Nanobody variants against an SMI1/KNR4 family protein

The target was an SMI1/KNR4 family protein from Burkholderiales, possibly a single domain of it. Its site comprised a helix end and the following loop, together with a nearby helix, loop and strands.

Target sequence: MDAKLVSAIDELKILSAGKRIKTPAPDDVLISNYEKEIGFLFSDEYRLFLKDASTIFFGVMEPLVVTDERNDRCELSLAIQKARQIGLPFDWLPICEDNGDYYCIIPDGKIRFWSPDGVTVESWASLAEWINDVWISRG

Starting nanobody (VHH): QLQLVESGGGLVQAGGSLRLSCTASGSTGLAGWFRQGPGKEREFVAYIQGSRSLTYYADSVKGRFTISRDNAKNTLYLQMNSLKSEDTAVYYCAAYDFTQVQVSVWGKGTRVTVSS

Modelled complex:
């Protein structure tokens, strides 16, 4: 488990004063069902992010959520479908939507920003860096 | 280690049909077809989710191409109908190795040439 990720989530919890969106955080069973449905195994770091961070209400970032309510606009499987229809690379996993653009986990575990208008050079080494440099710092 | 081998490419006249196959050495999750035309970047063509209930297509091939899979044979297919000269490309299959986290593999490609 990445200690920097645990620390970044703890900081986010402090800054948000414990605020969360209405959608409940997923448990491991729901996450595993998602993996089977979409055909994609999540890292331990992303599982932790989904369970502990994705429903935190802070700043302007609205991460994609794993939820039983499949009509939620920020629901992960719907977002994957939409992003891939507009050209998101096959092996990029969107984790947060930003006005039709996406922050994504890419195969080496880094985070990249993607837009249908073109690929950018922006990159973060980890979910922890993304939380600190994007969610916290820009929020 | 998962390996993918494409086959079925060739020369075909515009309006014709081809069926591409991609045989995997093991179980796959999310899988798809991509293509790279002369002087172009690789682009999405179609993919199929692990549960096989959902398929997605690029707008340029929608209605003409059909992706499918036969899990018993570990084989992915792309049926290409009403072929156009702009479909000329090297076609690659790609798939996730559903036994490993975020591991995807690509085939070597099969060439499709559509003559007018």
């Amino acid at each position: 488990m990445d200690a920097k990720l645990v620390s970044a989530i703890d900081e986010l919890k402090i800054l948000s004063a414990g605020k969360r969106i209405k959608t409940p955080a997923p448990d491991d069973v729901l996450i595993s069902n998602y993996e089977k449905e979409i055909g994609f195994l999540f890292s331990d770091e992303y599982r932790l992010f989904l369970k502990d961070a994705s429903t935190i209400f802070f700043g302007v970032m609205e991460p994609l959520v794993v939820t039983d309510e499949r009509n939620d606009r920020c629901e992960l499987s719907l977002a994957i479908q939409k992003a891939r229809q507009i050209g998101l690379p096959f092996d990029w996993l969107p984790i947060c939507e930003d006005n039709g653009d996406y922050y994504c986990i890419i195969p080496d575990g880094k985070i990249r920003f993607w837009s249908p208008d073109g690929v950018t050079v922006e990159s973060w080494a980890s979910l922890a860096e993304w939380i600190n440099d994007v969610w916290i710092s820009r929020g | 280690q998962l390996q993918l081998v494409e086959s079925g490419g060739g020369l075909v006249q515009a309006g014709g049909s081809l069926r591409l196959s991609c045989t995997a050495s093991g179980s796959t999750g999310l899988a798809g077809w991509f293509r790279q035309g002369p002087g172009k970047e690789r682009e999405f063509v179609a993919y199929i989710q692990g549960s096989r209930s959902l398929t997605y297509y690029a707008d340029s091939v929608k209605g003409r191409f059909t992706i499918s899979r036969d899990n018993a044979k570990n084989t992915l297919y792309l049926q290409m109908n009403s072929l156009k000269s702009e479909d000329t490309a090297v076609y690659y299959c790609a798939a996730y190795d559903f036994t490993q986290v975020q591991v995807s593999v690509w085939g070597k490609g099969t060439r499709v040439t559509v003559s007018s």

All structures and effects on binding came from computation, not measurement. Numbering is sequential along each chain, with no antibody scheme. Each candidate was made from and compared with the template, the best design up to that point.

1. L30Y+Q49K+Y56T ranked far lower than the starting template. Binder L30 had packed against target G39 and F90 and shared a backbone hydrogen bond with G39, while Q49 had grazed target E37 and I38, and Y56 had rested on target Q81. The candidate could not be placed reliably, and no single mutation could be blamed.

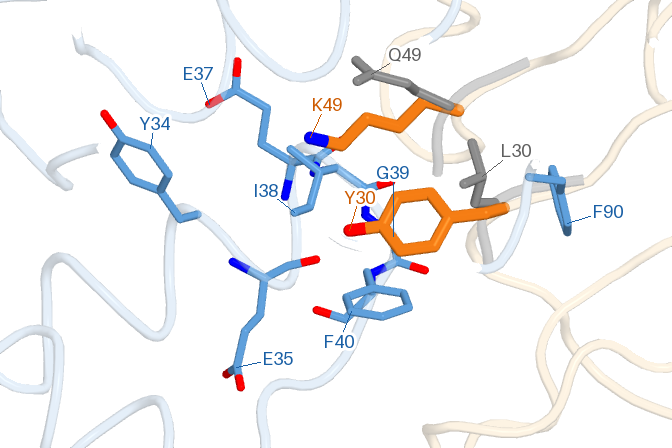
L30Y+Q49K overlaid on the template pose near target I38, G39 and F90, with old side chains gray, new ones orange and target residues blue. The close-ups each come from a single predicted structure, whose polar contacts are dashed; only those that persist from model to model count as bonds in the text.

2. L30I+Y96I+S104A underperformed heavily in silico. Binder Y96 had lain against target F40 and F90 and hydrogen-bonded to the F90 backbone, while S104 had only brushed target D91. No dependable complex emerged. Branched isoleucines may have fitted poorly beside F90, but the effects were not separated.

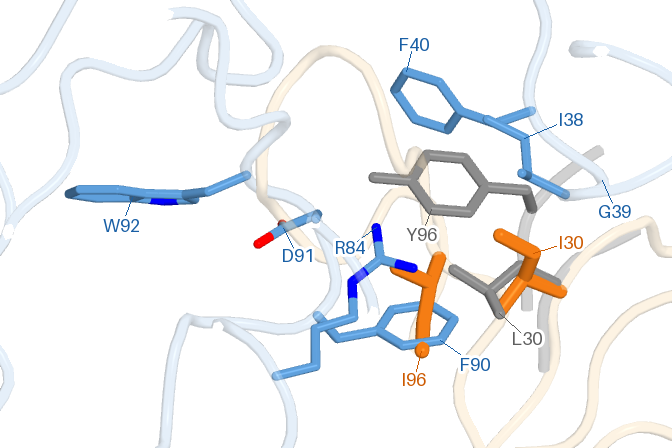
L30I+Y96I overlaid on the template pose near target F40, F90 and D91.

3. With A31K, the candidate ranked far lower. The binder's small alanine had sat at the edge of target F90. A long, charged lysine probably could not be accommodated there, although the model offered no trustworthy arrangement to check.

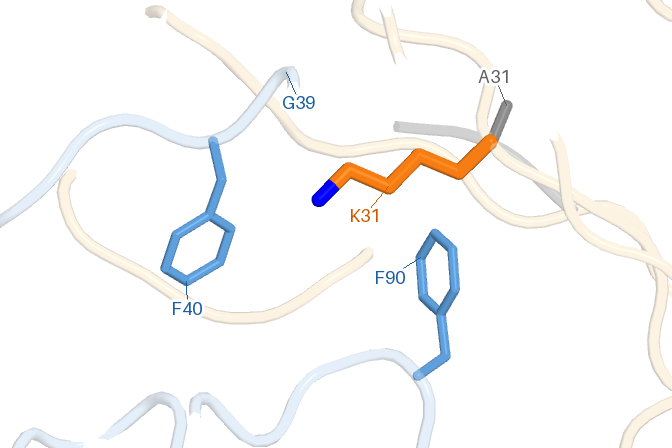
A31K overlaid on the template pose beside target G39, F40 and F90.

4. G32M+Q49F+Y56Q fell far below the template. It added bulk where the binder had only skimmed target F90, E37 and I38, and removed the ring lying on target Q81. Either crowding or lost packing could explain the uncertain placement.

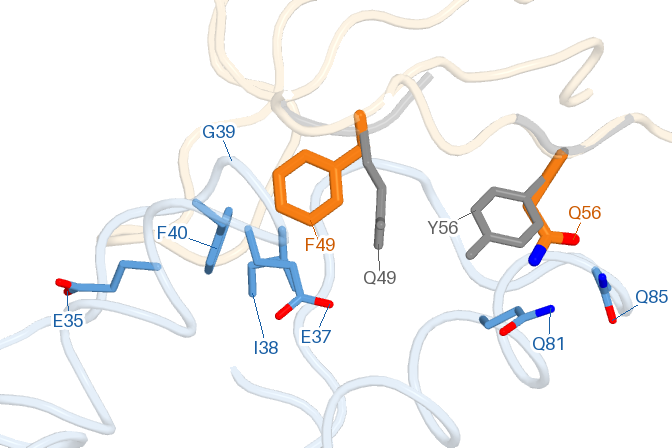
Q49F+Y56Q overlaid on the template pose near target E37, I38 and Q81.

5. Y96M ranked far lower. Methionine lacked the ring that had met target F40 and F90 and the hydroxyl able to bond to the F90 backbone. No reliable complex was predicted, suggesting that this template depended on those tyrosine contacts.

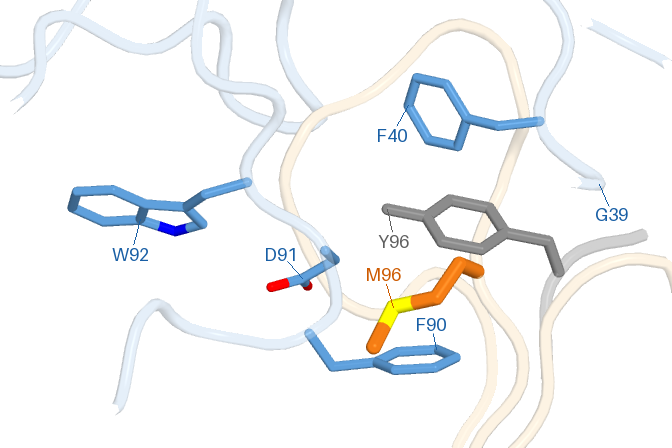
Y96M overlaid on the template pose beside target F40, F90 and D91.

6. L30Y+Q49T+L54S far outperformed the start in silico and became the template. Binder Y30 kept the backbone bond to target G39 and packed against F40 and F90. T49 settled on target I38, while position 54 still made no lasting contact. Binder G50 gained a backbone bond to I38, and Q102 reached target I105 and P107. The shorter threonine may have let the backbones approach, but credit belonged to the set.

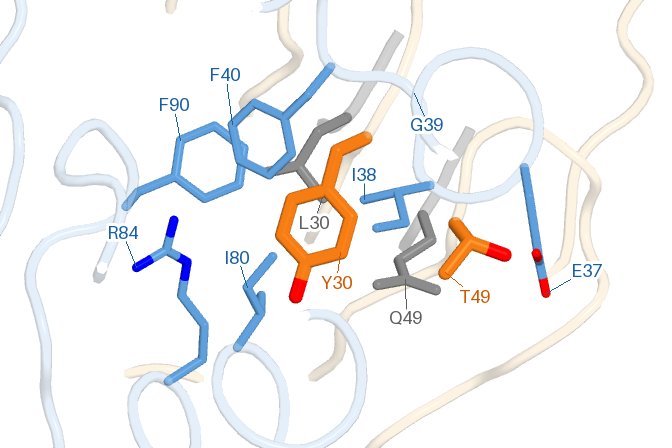
L30Y+Q49T with target I38, G39, F40 and F90.

7. Y96M, made on the new template, ranked higher and was carried forward. Methionine gave up the bond to the target F90 backbone but still contacted F40, F90 and D91. Binder Q102 gained packing on F40 as Y30 lost it, and S104 now packed against and hydrogen-bonded to D91. Given candidate 5, a flexible side chain here apparently helped only once the surrounding interface was better supported.

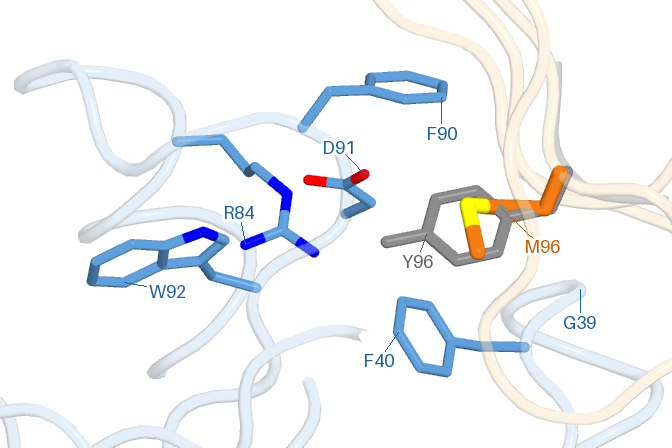
Y96M with target F40, F90 and D91.

8. Y56N+A94I+Q102G ranked far lower, with no credible pose. Binder Q102 had packed against target F40, I105 and P107 and bonded to the backbones of D91 and I105. Glycine removed that side chain, while the other mutations took the ring off target Q81 and added bulk against F90. Any of these could have contributed.

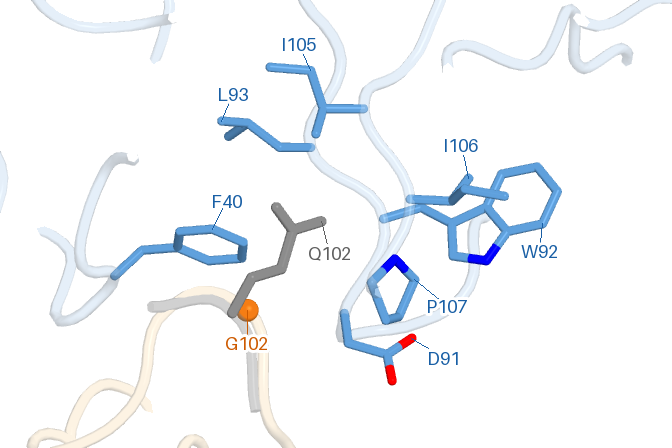
Q102G with target F40, D91, I105 and P107.

9. T49F underperformed in silico. The phenylalanine still touched target I38 and also reached Q81, and binder Y56 picked up target Q85. However, the backbone bond from binder G50 to I38 disappeared, a loss that the extra packing seemingly did not repay.

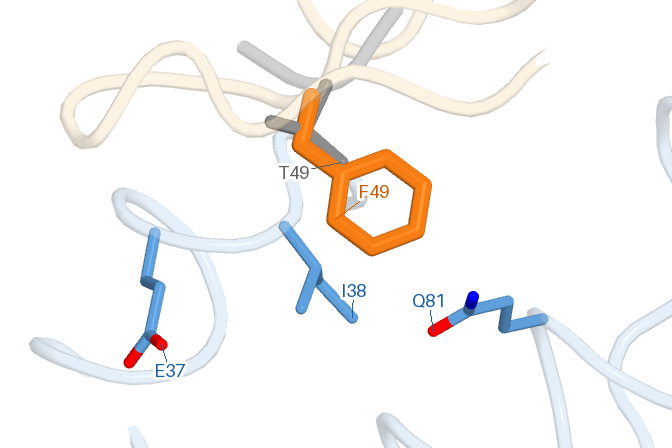
T49F with target E37, I38 and Q81.

10. M96I dropped far down the ranking, and its binding geometry was unresolved. Isoleucine is also hydrophobic, but it branches near the backbone and probably could not follow methionine's path along target F40, F90 and D91.

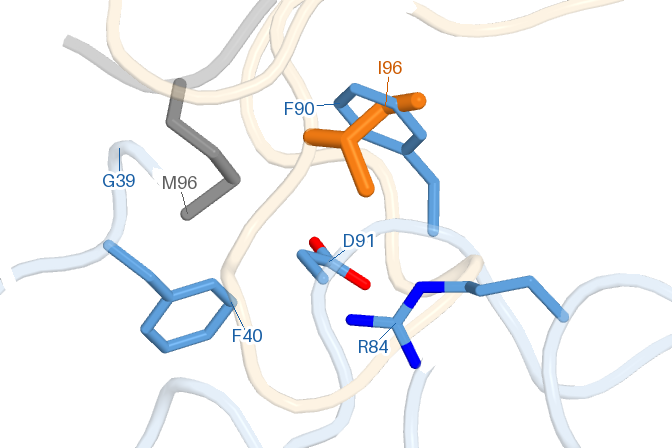
M96I overlaid on the template pose near target F40, F90 and D91.

11. Q100F ranked far lower and left the nanobody without a reliable placement. Binder Q100 had made only glancing contact with target L41, so the contacts did not explain the result.

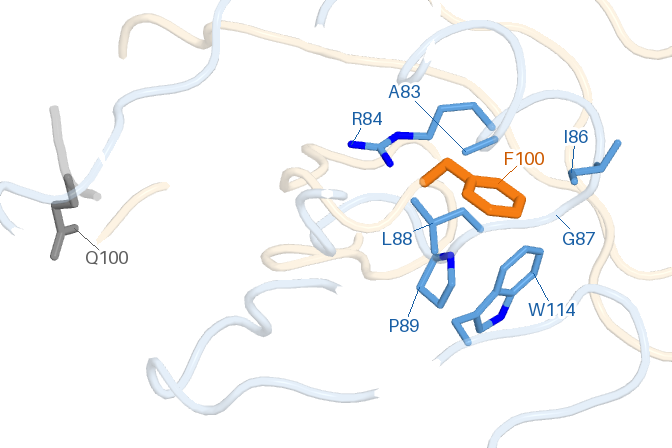
Q100F overlaid on the template pose, with target R84, L88, P89 and W114.

12. S51R underperformed by a wide margin in silico. Binder S51 had hydrogen-bonded to the backbone of target K36 through both its backbone and its hydroxyl. Arginine gave no convincing complex, perhaps because it could not reproduce that close fit at the helix end.

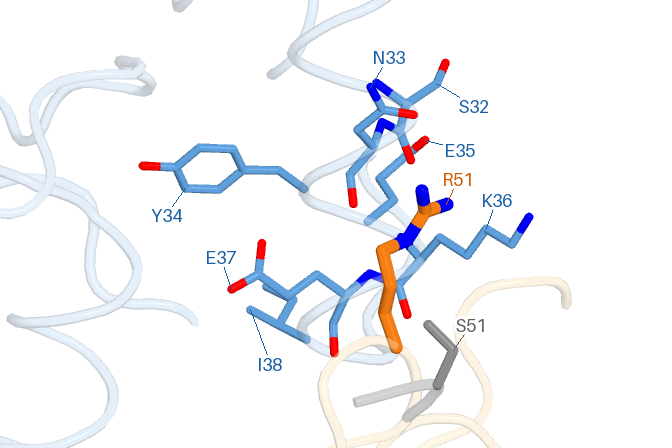
S51R overlaid on the template pose near target E35, K36 and E37.

13. Y30L+V101Y+Q102G ranked far lower. Binder L30 retained the contacts with target G39, R84 and F90, and Y101 added target L41 to F42 and S43. However, G102 merely grazed target P107, and binder G50 lost its backbone bonds to target E37 and I38, although T49 now touched E37. The lost glutamine contacts and backbone pairing plausibly outweighed the gains.

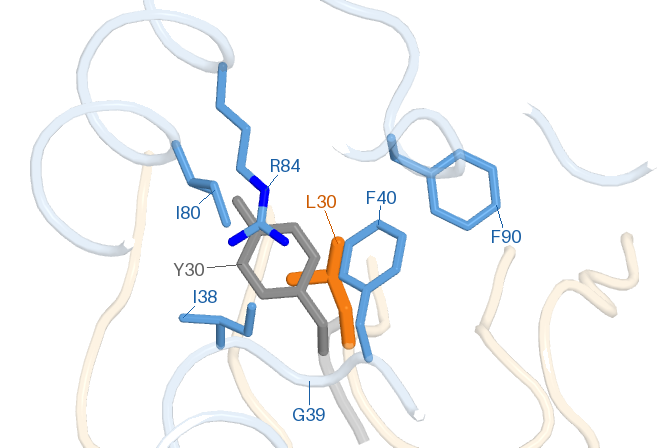
Y30L with target G39, R84 and F90.

14. Q102N came out far below the template, and the model could not settle on a complex. Asparagine kept the amide but was a carbon shorter, probably too short to bridge the backbones of target D91 and I105.

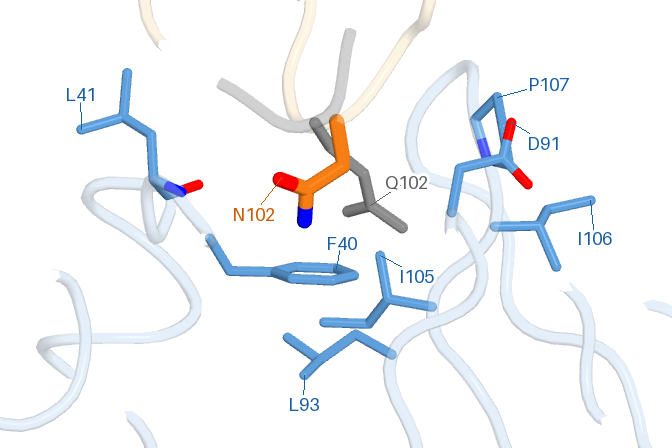
Q102N with target D91, I105 and P107.

15. Y30I+V101P+Q102N ranked lower. Binder N102 contacted only target P107, and G50 lost its bond to target I38. Meanwhile I30 added target F40 and P101 added target L41, which may explain why the setback was smaller than with Q102N alone.

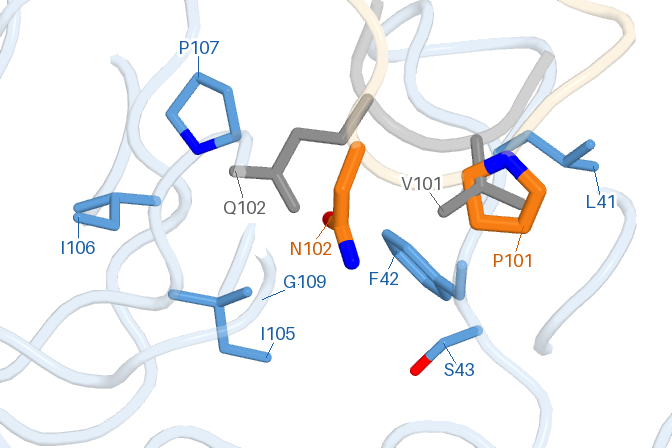
V101P+Q102N with target L41, F42, S43 and P107.

16. M96S underperformed sharply in silico. Serine bonded to the target G39 backbone but gave up the packing on F40, F90 and D91. Binder Y30 and Y56 gained contacts, yet G50 lost its bond to target I38, as did S104 to D91. Serine was probably too small to fill the space.

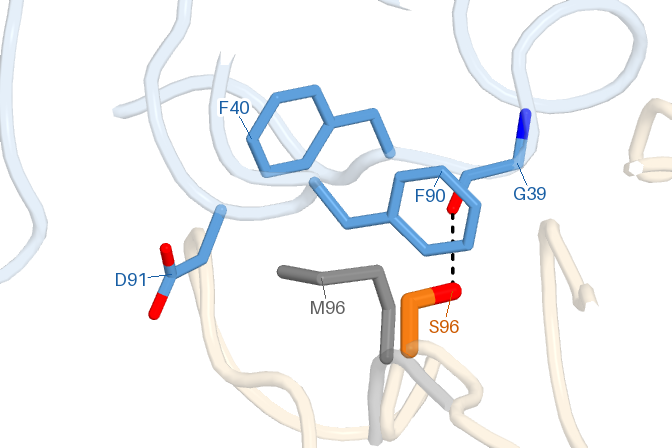
M96S with target G39, F40, F90 and D91.

17. Y30L+T49P+G50Y ranked lower. Binder L30 preserved the contacts at its position, but P49 no longer packed against target I38, and Y50 only brushed target K36, without glycine's backbone bonds to E37 and I38. A rigid proline beside a bulky tyrosine may have distorted this segment.

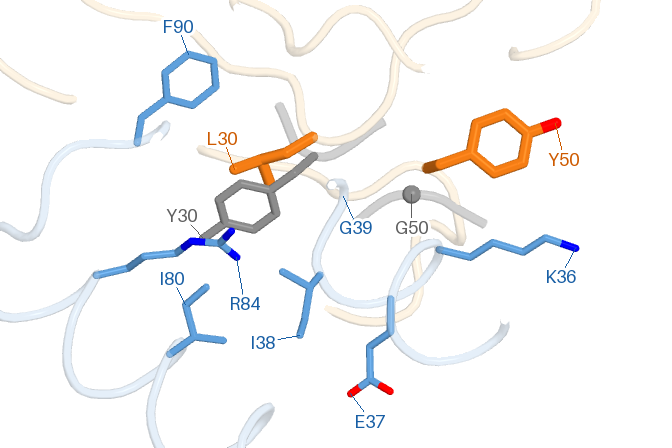
Y30L+G50Y with target K36, E37, I38 and F90.

18. Y47V ranked far lower and yielded no dependable pose. Binder Y47 had lain against target R84 and F90. An aromatic ring suits both arginine and phenylalanine, and valine likely lacked the reach and flat surface to replace it.

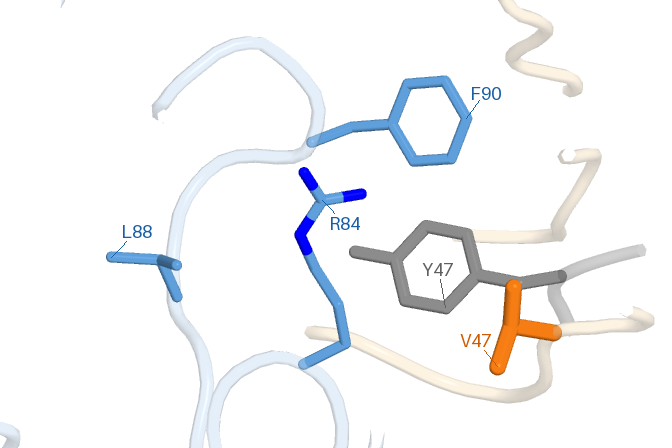
Y47V with target R84, L88 and F90.

The best design was candidate 7, which carried L30Y+Q49T+L54S+Y96M and ranked far higher than the start, with a confidently predicted interface.

Final nanobody: QLQLVESGGGLVQAGGSLRLSCTASGSTGYAGWFRQGPGKEREFVAYITGSRSSTYYADSVKGRFTISRDNAKNTLYLQMNSLKSEDTAVYYCAAMDFTQVQVSVWGKGTRVTVSS

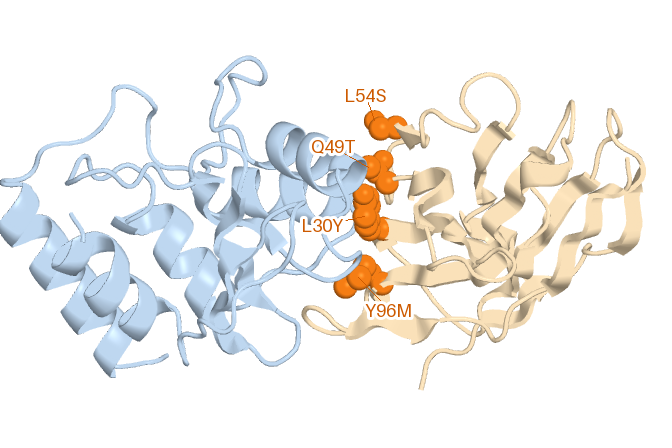
The whole final complex, with the target pale blue, the binder pale orange and side chains that differ from the start as orange spheres.

The predictions favored a binder that surrounded target F90 with aromatic and hydrophobic side chains, here Y30, F34, Y47, A94 and M96. Position 47 did far better with tyrosine than valine. Position 96 preferred long, unbranched methionine to isoleucine or serine, but preferred it to tyrosine only after L30Y+Q49T+L54S.

They also favored backbone pairing with target K36 to G39 through binder Y30, G50 and S51, with small residues at positions 49 to 51. Binder Q102 supplied an amide long enough to reach the backbones of target D91 and I105, and S104 also bonded to D91. Binder F98 and V101 lay along the target's first helix end and loop, Y56 rested on target Q81, and R52 formed a salt bridge with target E37, though none of these four was varied alone.

The predictions argued against bulk at binder positions 49 to 51, a shorter side chain at 102, lysine at 31 and phenylalanine at 100. Candidates that gained packing while losing the backbone bond at G50 consistently ranked lower.